The target is a Streptomyces antitoxin of the type II prevent-host-death family: METTSGSADDLRSGWSPVLTRVRLKAAHHVVTRHGHAAAVLVPAAWHAQAGGTVTDTITAETAVRGLSDLLDRAQGGEHVAVTHRGKPAAVAVPPEWHAQTTSSAPDDRADTTAQAVTDPT

The starting binder is a 117-residue nanobody: QLQLVESGGGLVQAGGSMRLSCAASGSIINYDMGWHRQAPGKQRELVAAIVDGLTYDDDSVKGRFTISRDNTKNTVYLQMNSLKVEDTAVYYCARHDFIFSGTIFYWGQGTQVTVSS

Folding the sequences together gives this model.
Amino acid sequence: METTSGSADDLRSGWSPVLTRVRLKAAHHVVTRHGHAAAVLVPAAWHAQAGGTVTDTITAETAVRGLSDLLDRAQGGEHVAVTHRGKPAAVAVPPEWHAQTTSSAPDDRADTTAQAVTDPT
Amino acid sequence: QLQLVESGGGLVQAGGSMRLSCAASGSIINYDMGWHRQAPGKQRELVAAIVDGLTYDDDSVKGRFTISRDNTKNTVYLQMNSLKVEDTAVYYCARHDFIFSGTIFYWGQGTQVTVSS
Repeated sequence: METTSGSADDLRSGWSPVLTRVRLKAAHHVVTRHGHAAAVLVPAAWHAQAGGTVTDTITAETAVRGLSDLLDRAQGGEHVAVTHRGKPAAVAVPPEWHAQTTSSAPDDRADTTAQAVTDPT
Repeated sequence: QLQLVESGGGLVQAGGSMRLSCAASGSIINYDMGWHRQAPGKQRELVAAIVDGLTYDDDSVKGRFTISRDNTKNTVYLQMNSLKVEDTAVYYCARHDFIFSGTIFYWGQGTQVTVSS
């Protein structure tokens, strides 16, 4: 599992590259405010397999304009899916939930190299 | 139905360069596109992609490979420089379609790249 980290300010200015790594490399991206984890952006497929439950879905544009609100919601326990151009991009999750979920079974659930791949018919 | 046909592969010496092409049967302007490769006995791996108009190159090829596209020709390219023997693989062009359960890939037929020492 690849993990990257960056501040809320970095994310606000570099949103698309982060979402691209989450989608393409199944990366987990920790978003910090003042040095503290505020949310983790995780792959949508990994989130579902890990037993997460999405409570809301917003666009990437909405997430960027209201990033503080998104982080507050994640710190408050919400799992918020983010879409970009109408397609799933990531799920913002609480950092505590993420830490518990990734530490419970080494490599059984956190094997993000096992992505959902469908060959063309 | 979108079809993808790769070309430009072949034999090249280590340190050399090669450009792969992926011709699409229709417009690619609004699609996410990528190049993947599969060496013998290994899993297919992402090499480079264009997602939402932004380019990505995998760390294994960082600085050596460049993806681009020409929307007027409906073609995606992979410029490969400073080739190494470990770059030997079948290279596949793909359209990426992101859905909630993962990513659906629409593959081309592949083109062989062989790098000799």

The site joins a helical stretch of the target, where L24 sits between the positively charged R23 and K25, to a strand-and-loop patch carrying H84, R85, K87 and P88. The starting binder surrounds target L24 with L46, A49, V51, Y56 and F98, while its D32, D52 and D58 form salt bridges. Numbering is sequential along each chain, without an antibody scheme. All structures and binding outcomes here are computed, not measured.

Problem: Does Y106I, in CDR3, compromise predicted binding relative to the start?

Solution: No, it's an improvement, and the swap is kept. The tyrosine only grazes target P120, and the isoleucine has no lasting contact, so the gain may come from the accompanying shift in pose. Binder D32 switches from target K87 to R85, and binder Y56 and F98 pick up target P17 and H84, although binder D52 loses its bridge to target R23.

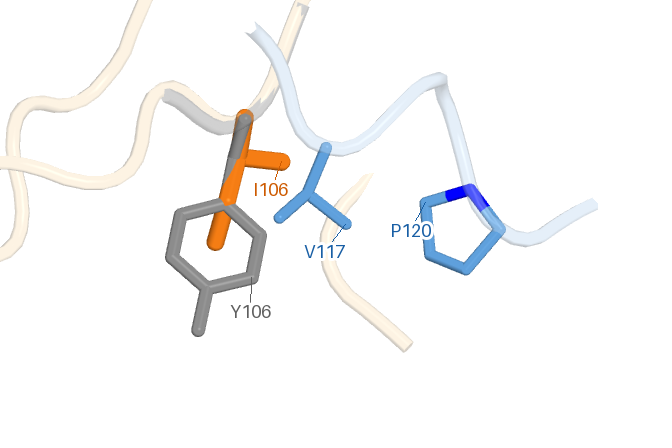
Y106I near target V117 and P120, with the old side chain gray, the new one orange and target residues blue. Throughout, dashed lines are the polar contacts of just the one model drawn; the text counts only contacts that most of the models share.

Problem: Would F98N with F105N be considered an affinity-maturing change?

Solution: No, predicted affinity erodes sharply. These CDR3 rings lie against target R23, H84, K87 and A89 (F98) and lightly against target L24 and A114 to V117 (F105). With two small, polar asparagines, the binder cannot be placed reliably, plausibly because too much hydrophobic surface is gone.

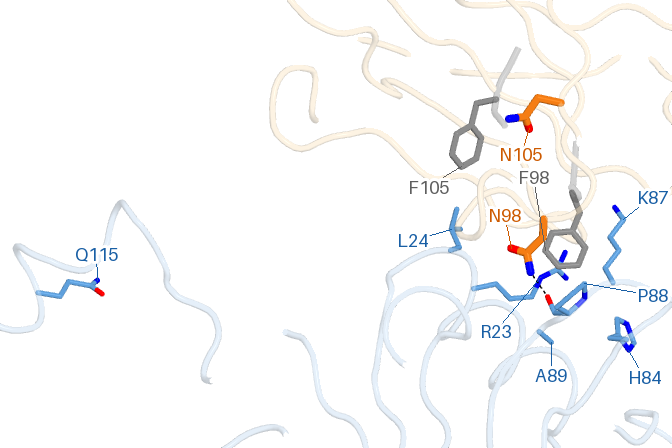
F98N and F105N with target R23, L24, H84, K87 and Q115.

Problem: How would I99T change the binder's engagement with the target?

Solution: It weakens modelled engagement. Both side chains make only glancing contact, but the pose moves. Binder D32 returns to target K87 and binder D52 regains target R23, while the packing on target P17 and H84 gained with Y106I disappears. That rearrangement may explain the drop.

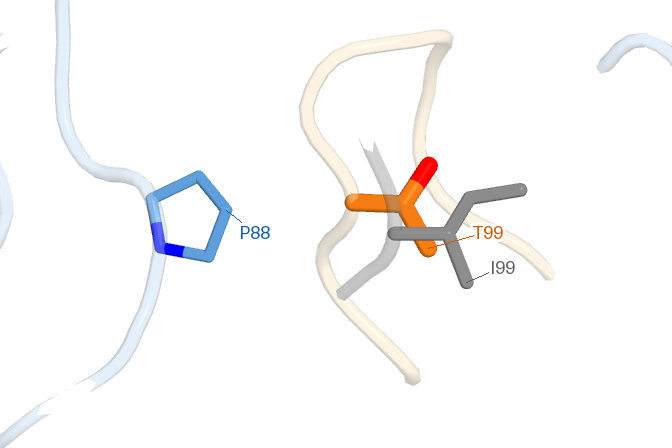
I99T beside target P88, with the old binder laid onto the new pose.

Problem: Where does the candidate with V51Q and I104W land relative to the best design so far?

Solution: Far below it, with no dependable predicted pose. Binder V51, in CDR2, skims target T20, R23, L24 and H84, while binder I104 has no consistent partner. A longer polar side chain or a bulky tryptophan could disturb the fit, but their effects cannot be separated.

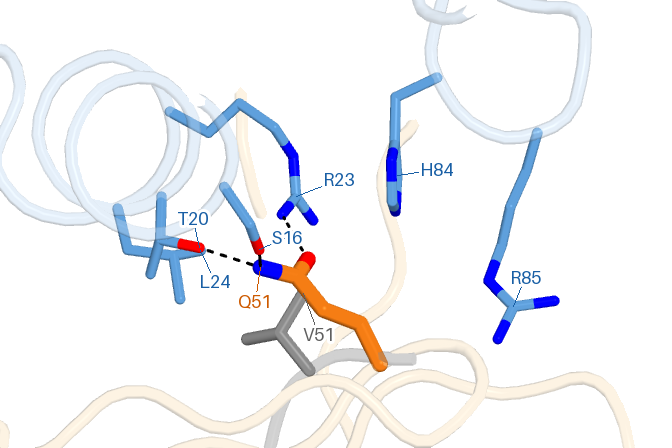
V51Q among target T20, R23, L24 and H84.

Problem: Does D32R, in CDR1, compromise predicted binding?

Solution: Yes, severely. The aspartate forms a salt bridge with target R85, and arginine puts a positive charge in its place, facing an already basic patch. Repulsion is a likely reason that no convincing complex emerges.

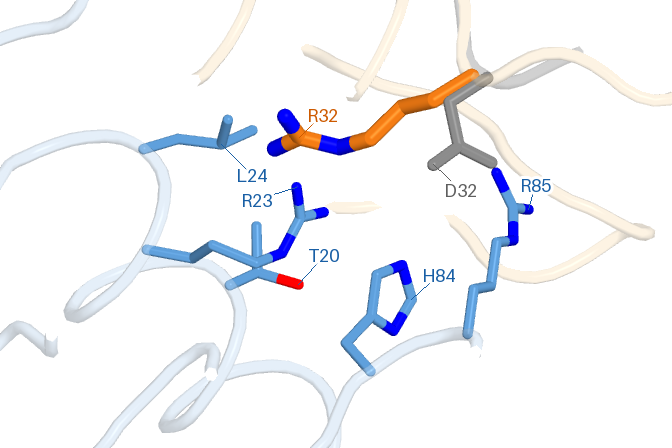
D32R laid onto the earlier pose, near target R23, H84 and R85.

Problem: Would D52L with F105T be expected to mature affinity?

Solution: No, predicted affinity falls steeply, and the pose becomes uncertain. Leucine cannot keep binder D52's salt bridge to target R85, and threonine offers less surface than F105 near target L24 and V117. Either loss could be responsible.

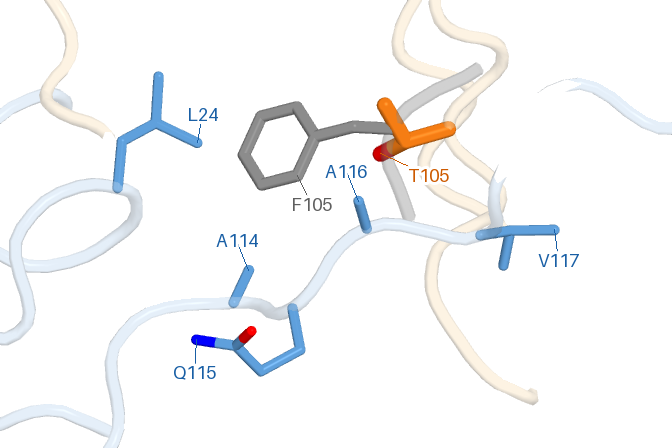
F105T laid onto the earlier pose, near target L24 and A114 to V117.

Problem: How would D32W with I99W change engagement?

Solution: Modelled engagement weakens greatly, leaving no trustworthy pose. One tryptophan removes the charge that pairs with target R85, and the other adds bulk where isoleucine just brushes target K87. The result fits a preference for an acid at binder position 32, though this pair cannot prove it.

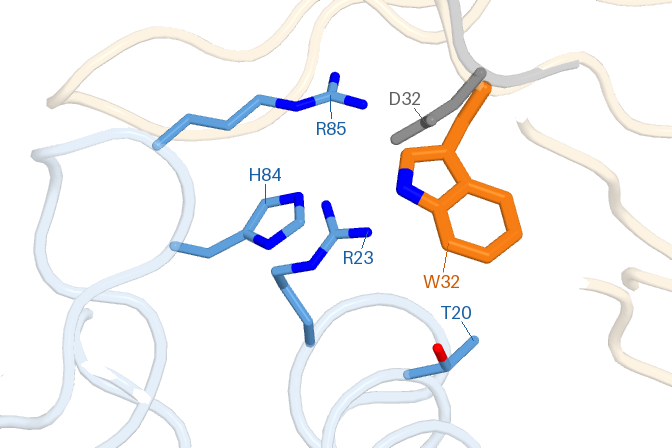
D32W laid onto the earlier pose, near target T20, R23, H84 and R85.

Problem: Where does F100P land against the best design so far?

Solution: Far below it, with no settled placement predicted. Binder F100 rests on target P88, a favorable kind of pairing between aromatic and proline rings. The swap removes the aromatic face and restricts the CDR3 backbone, and both may matter.

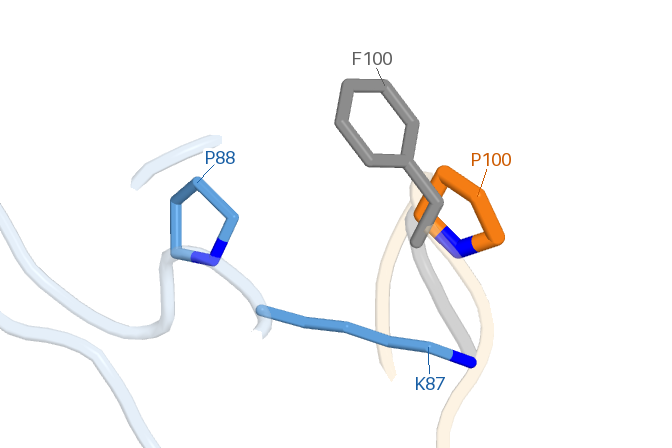
F100P beside target K87 and P88.

Problem: Does H96Y, in CDR3, compromise predicted binding?

Solution: No, it's a large improvement, and it joins Y106I. Histidine hardly reaches target L24, whereas the larger tyrosine packs against it, probably burying the leucine better. The pose also shifts: binder D52 gains target R23 and H84, and binder Y56 gains target R21. The gain comes despite lost salt bridges from binder D32 and D59.

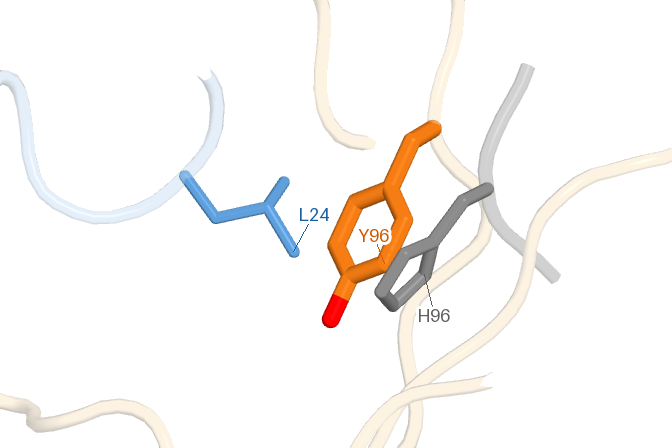
H96Y beside target L24.

Problem: Would I99T with I106Y count as affinity-maturing?

Solution: Yes, predicted affinity rises, and both swaps are kept. Binder position 99 still only grazes target P88, and position 106 has no stable partner, so the contacts don't explain it. T99 and Y106 each fared worse than isoleucine earlier, which suggests that their effects depend on each other or on Y96.

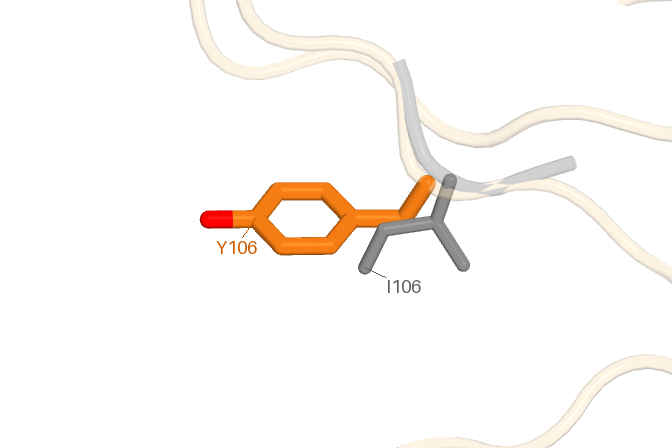
I106Y, with no target residue close enough to draw.

Problem: How would F105D change engagement?

Solution: It greatly weakens predicted engagement, and the binder finds no reliable position. In the best design so far, F105 packs against target L24. Aspartate is short, charged and costly to bury, so it probably makes a poor neighbor for that leucine, even on a basic target surface.

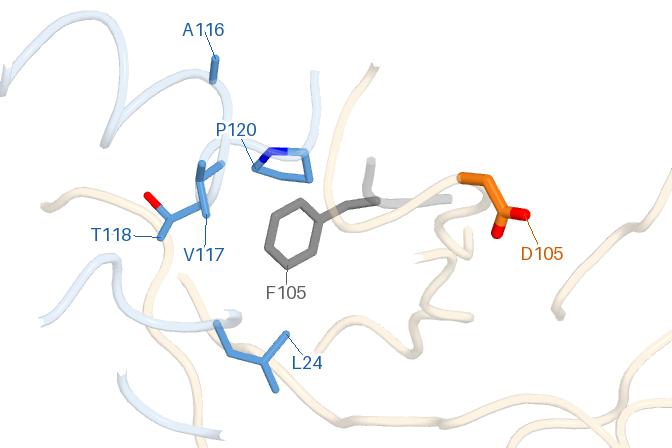
F105D laid onto the earlier pose, near target L24, A116 and V117.

Problem: Where does the candidate with Y56N and Y96H land?

Solution: Far below the best design so far in predicted binding. Binder Y56 spans target P17, T20 and R21, while asparagine keeps only T20, albeit with a hydrogen bond. Binder H96 still meets target L24, but it reverses an earlier large gain. Both swaps may reduce coverage of the helix.

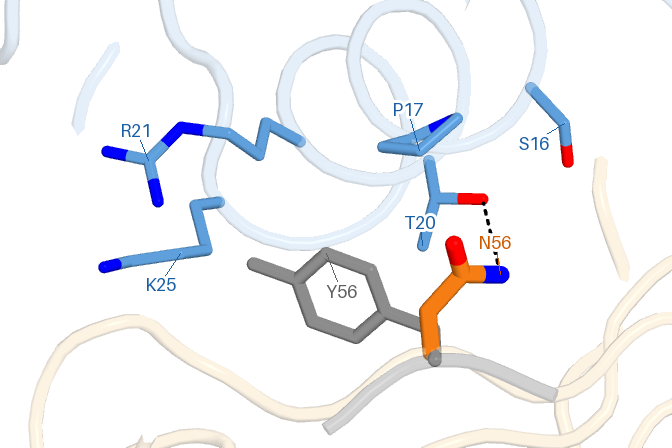
Y56N with target P17, T20, R21 and K25.

Problem: Does T99Q compromise predicted binding?

Solution: No, it roughly matches the best design so far, which keeps T99. Both polar side chains merely skim target P88, and a new contact between binder F105 and target A114 brings no clear benefit.

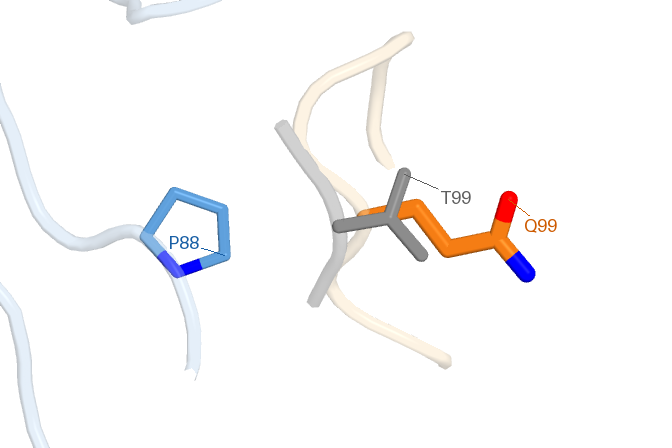
T99Q beside target P88.

Problem: Would T99W with T103M mature affinity?

Solution: No, computed affinity drops heavily. Binder T103 hydrogen-bonds to the backbone of target R23, and methionine trades that bond for packing on target L24. The tryptophan makes little contact, just brushing target K87. The pose shifts, separating binder D52, Y56 and F105 from their respective contacts with target R23, P17 and L24, which probably outweighs the additions.

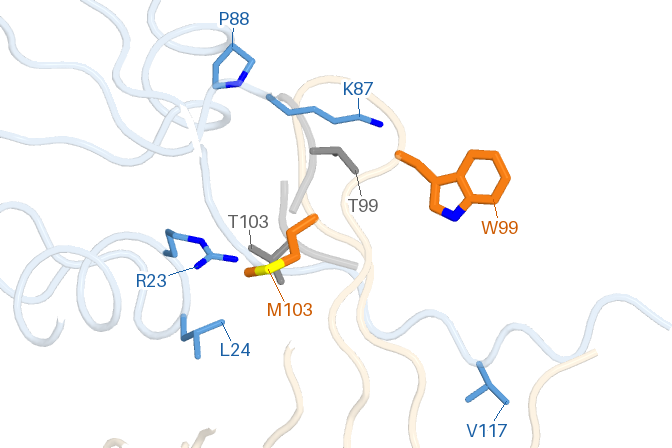
T99W and T103M with target R23, L24, K87 and P88.

Problem: How would Y56V with G102I change engagement?

Solution: Modelled engagement is much weaker. Valine keeps target P17 and T20 but misses R21, while isoleucine adds packing on target A45. Elsewhere, binder D52 loses its bridge to target R23, and binder F100 leaves target P88. The missing ring could be the cause, as could a CDR3 deprived of its flexible glycine.

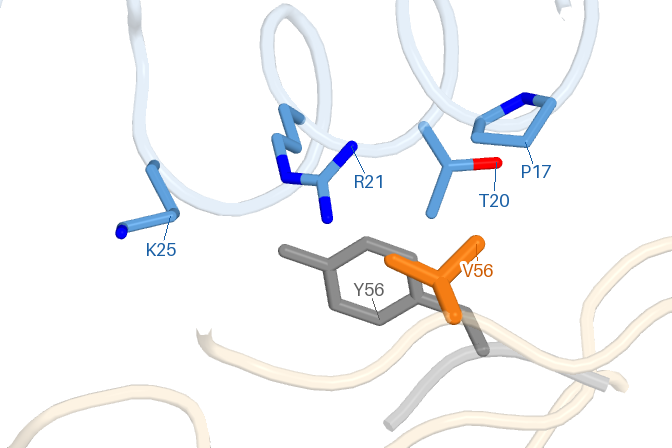
Y56V with target P17, T20, R21 and K25.

Problem: Where does A49L, in CDR2, land relative to the best design so far?

Solution: Far below it, without a credible predicted complex. The alanine sits just within reach of target L24. More hydrophobic surface might seem useful there, but other binder side chains already surround that residue, and leucine probably has no room.

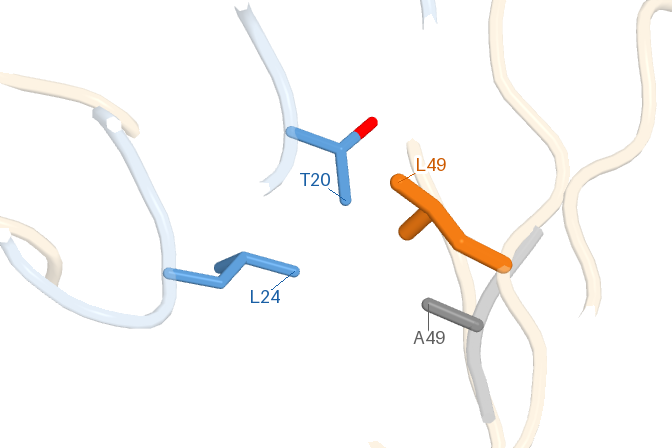
A49L beside target T20 and L24.

Problem: Does D52Y with Y56S compromise predicted binding?

Solution: Yes, badly. Binder D52 forms salt bridges with target R23 and R85. Tyrosine can hydrogen-bond to the first and lie against the second, but it supplies no charge. Serine, meanwhile, reduces binder Y56's broad contact to a light touch on target T20. Both losses plausibly contribute.

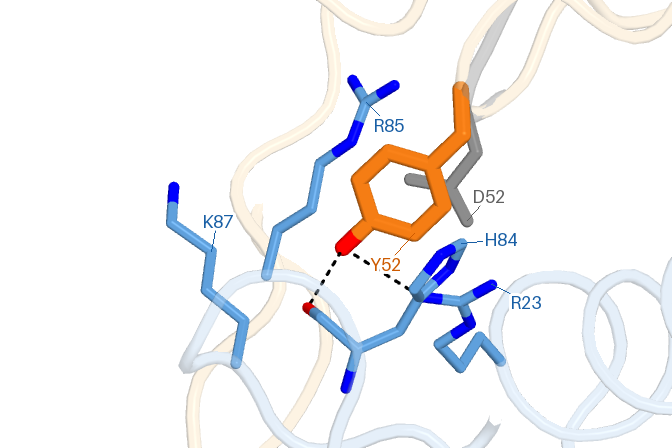
D52Y among target R23, H84, R85 and K87.

The best design overall carries H96Y and I99T, with position 106 back at tyrosine, and is predicted to bind far better than the start: QLQLVESGGGLVQAGGSMRLSCAASGSIINYDMGWHRQAPGKQRELVAAIVDGLTYDDDSVKGRFTISRDNTKNTVYLQMNSLKVEDTAVYYCARYDFTFSGTIFYWGQGTQVTVSS

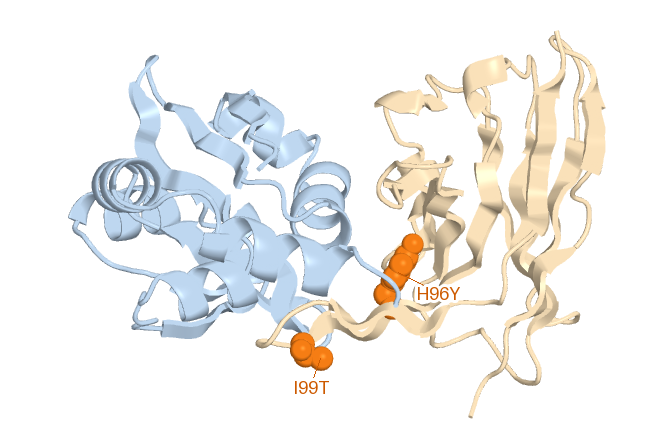
The final complex, with the target pale blue, the binder pale orange and the H96Y and I99T side chains as orange spheres.

The predictions favor a hydrophobic collar around target L24, built from binder L46, Y96, F98 and F105. The single swaps at 96 and 105 give the clearest support for large aromatic side chains there. Two more binder rings extend the interface: Y56 across target P17, T20 and R21, and F100 on target P88.

Around that core, the models favor acids facing the target's basic residues: binder D32 with target R85, binder D52 with target R23 and R85, and binder D58 with target K25. Binder T103 adds a hydrogen bond to the target backbone. Support for binder positions 52, 56, 98 and 103 comes from paired swaps, and for 46 and 58 from contacts alone.

On the binder, the predictions argue against a positive charge at 32, an acid at 105, proline at 100 and extra bulk at 49. Position 99 accepts threonine or glutamine in the final setting, but peripheral swaps are worth retesting whenever the pose moves.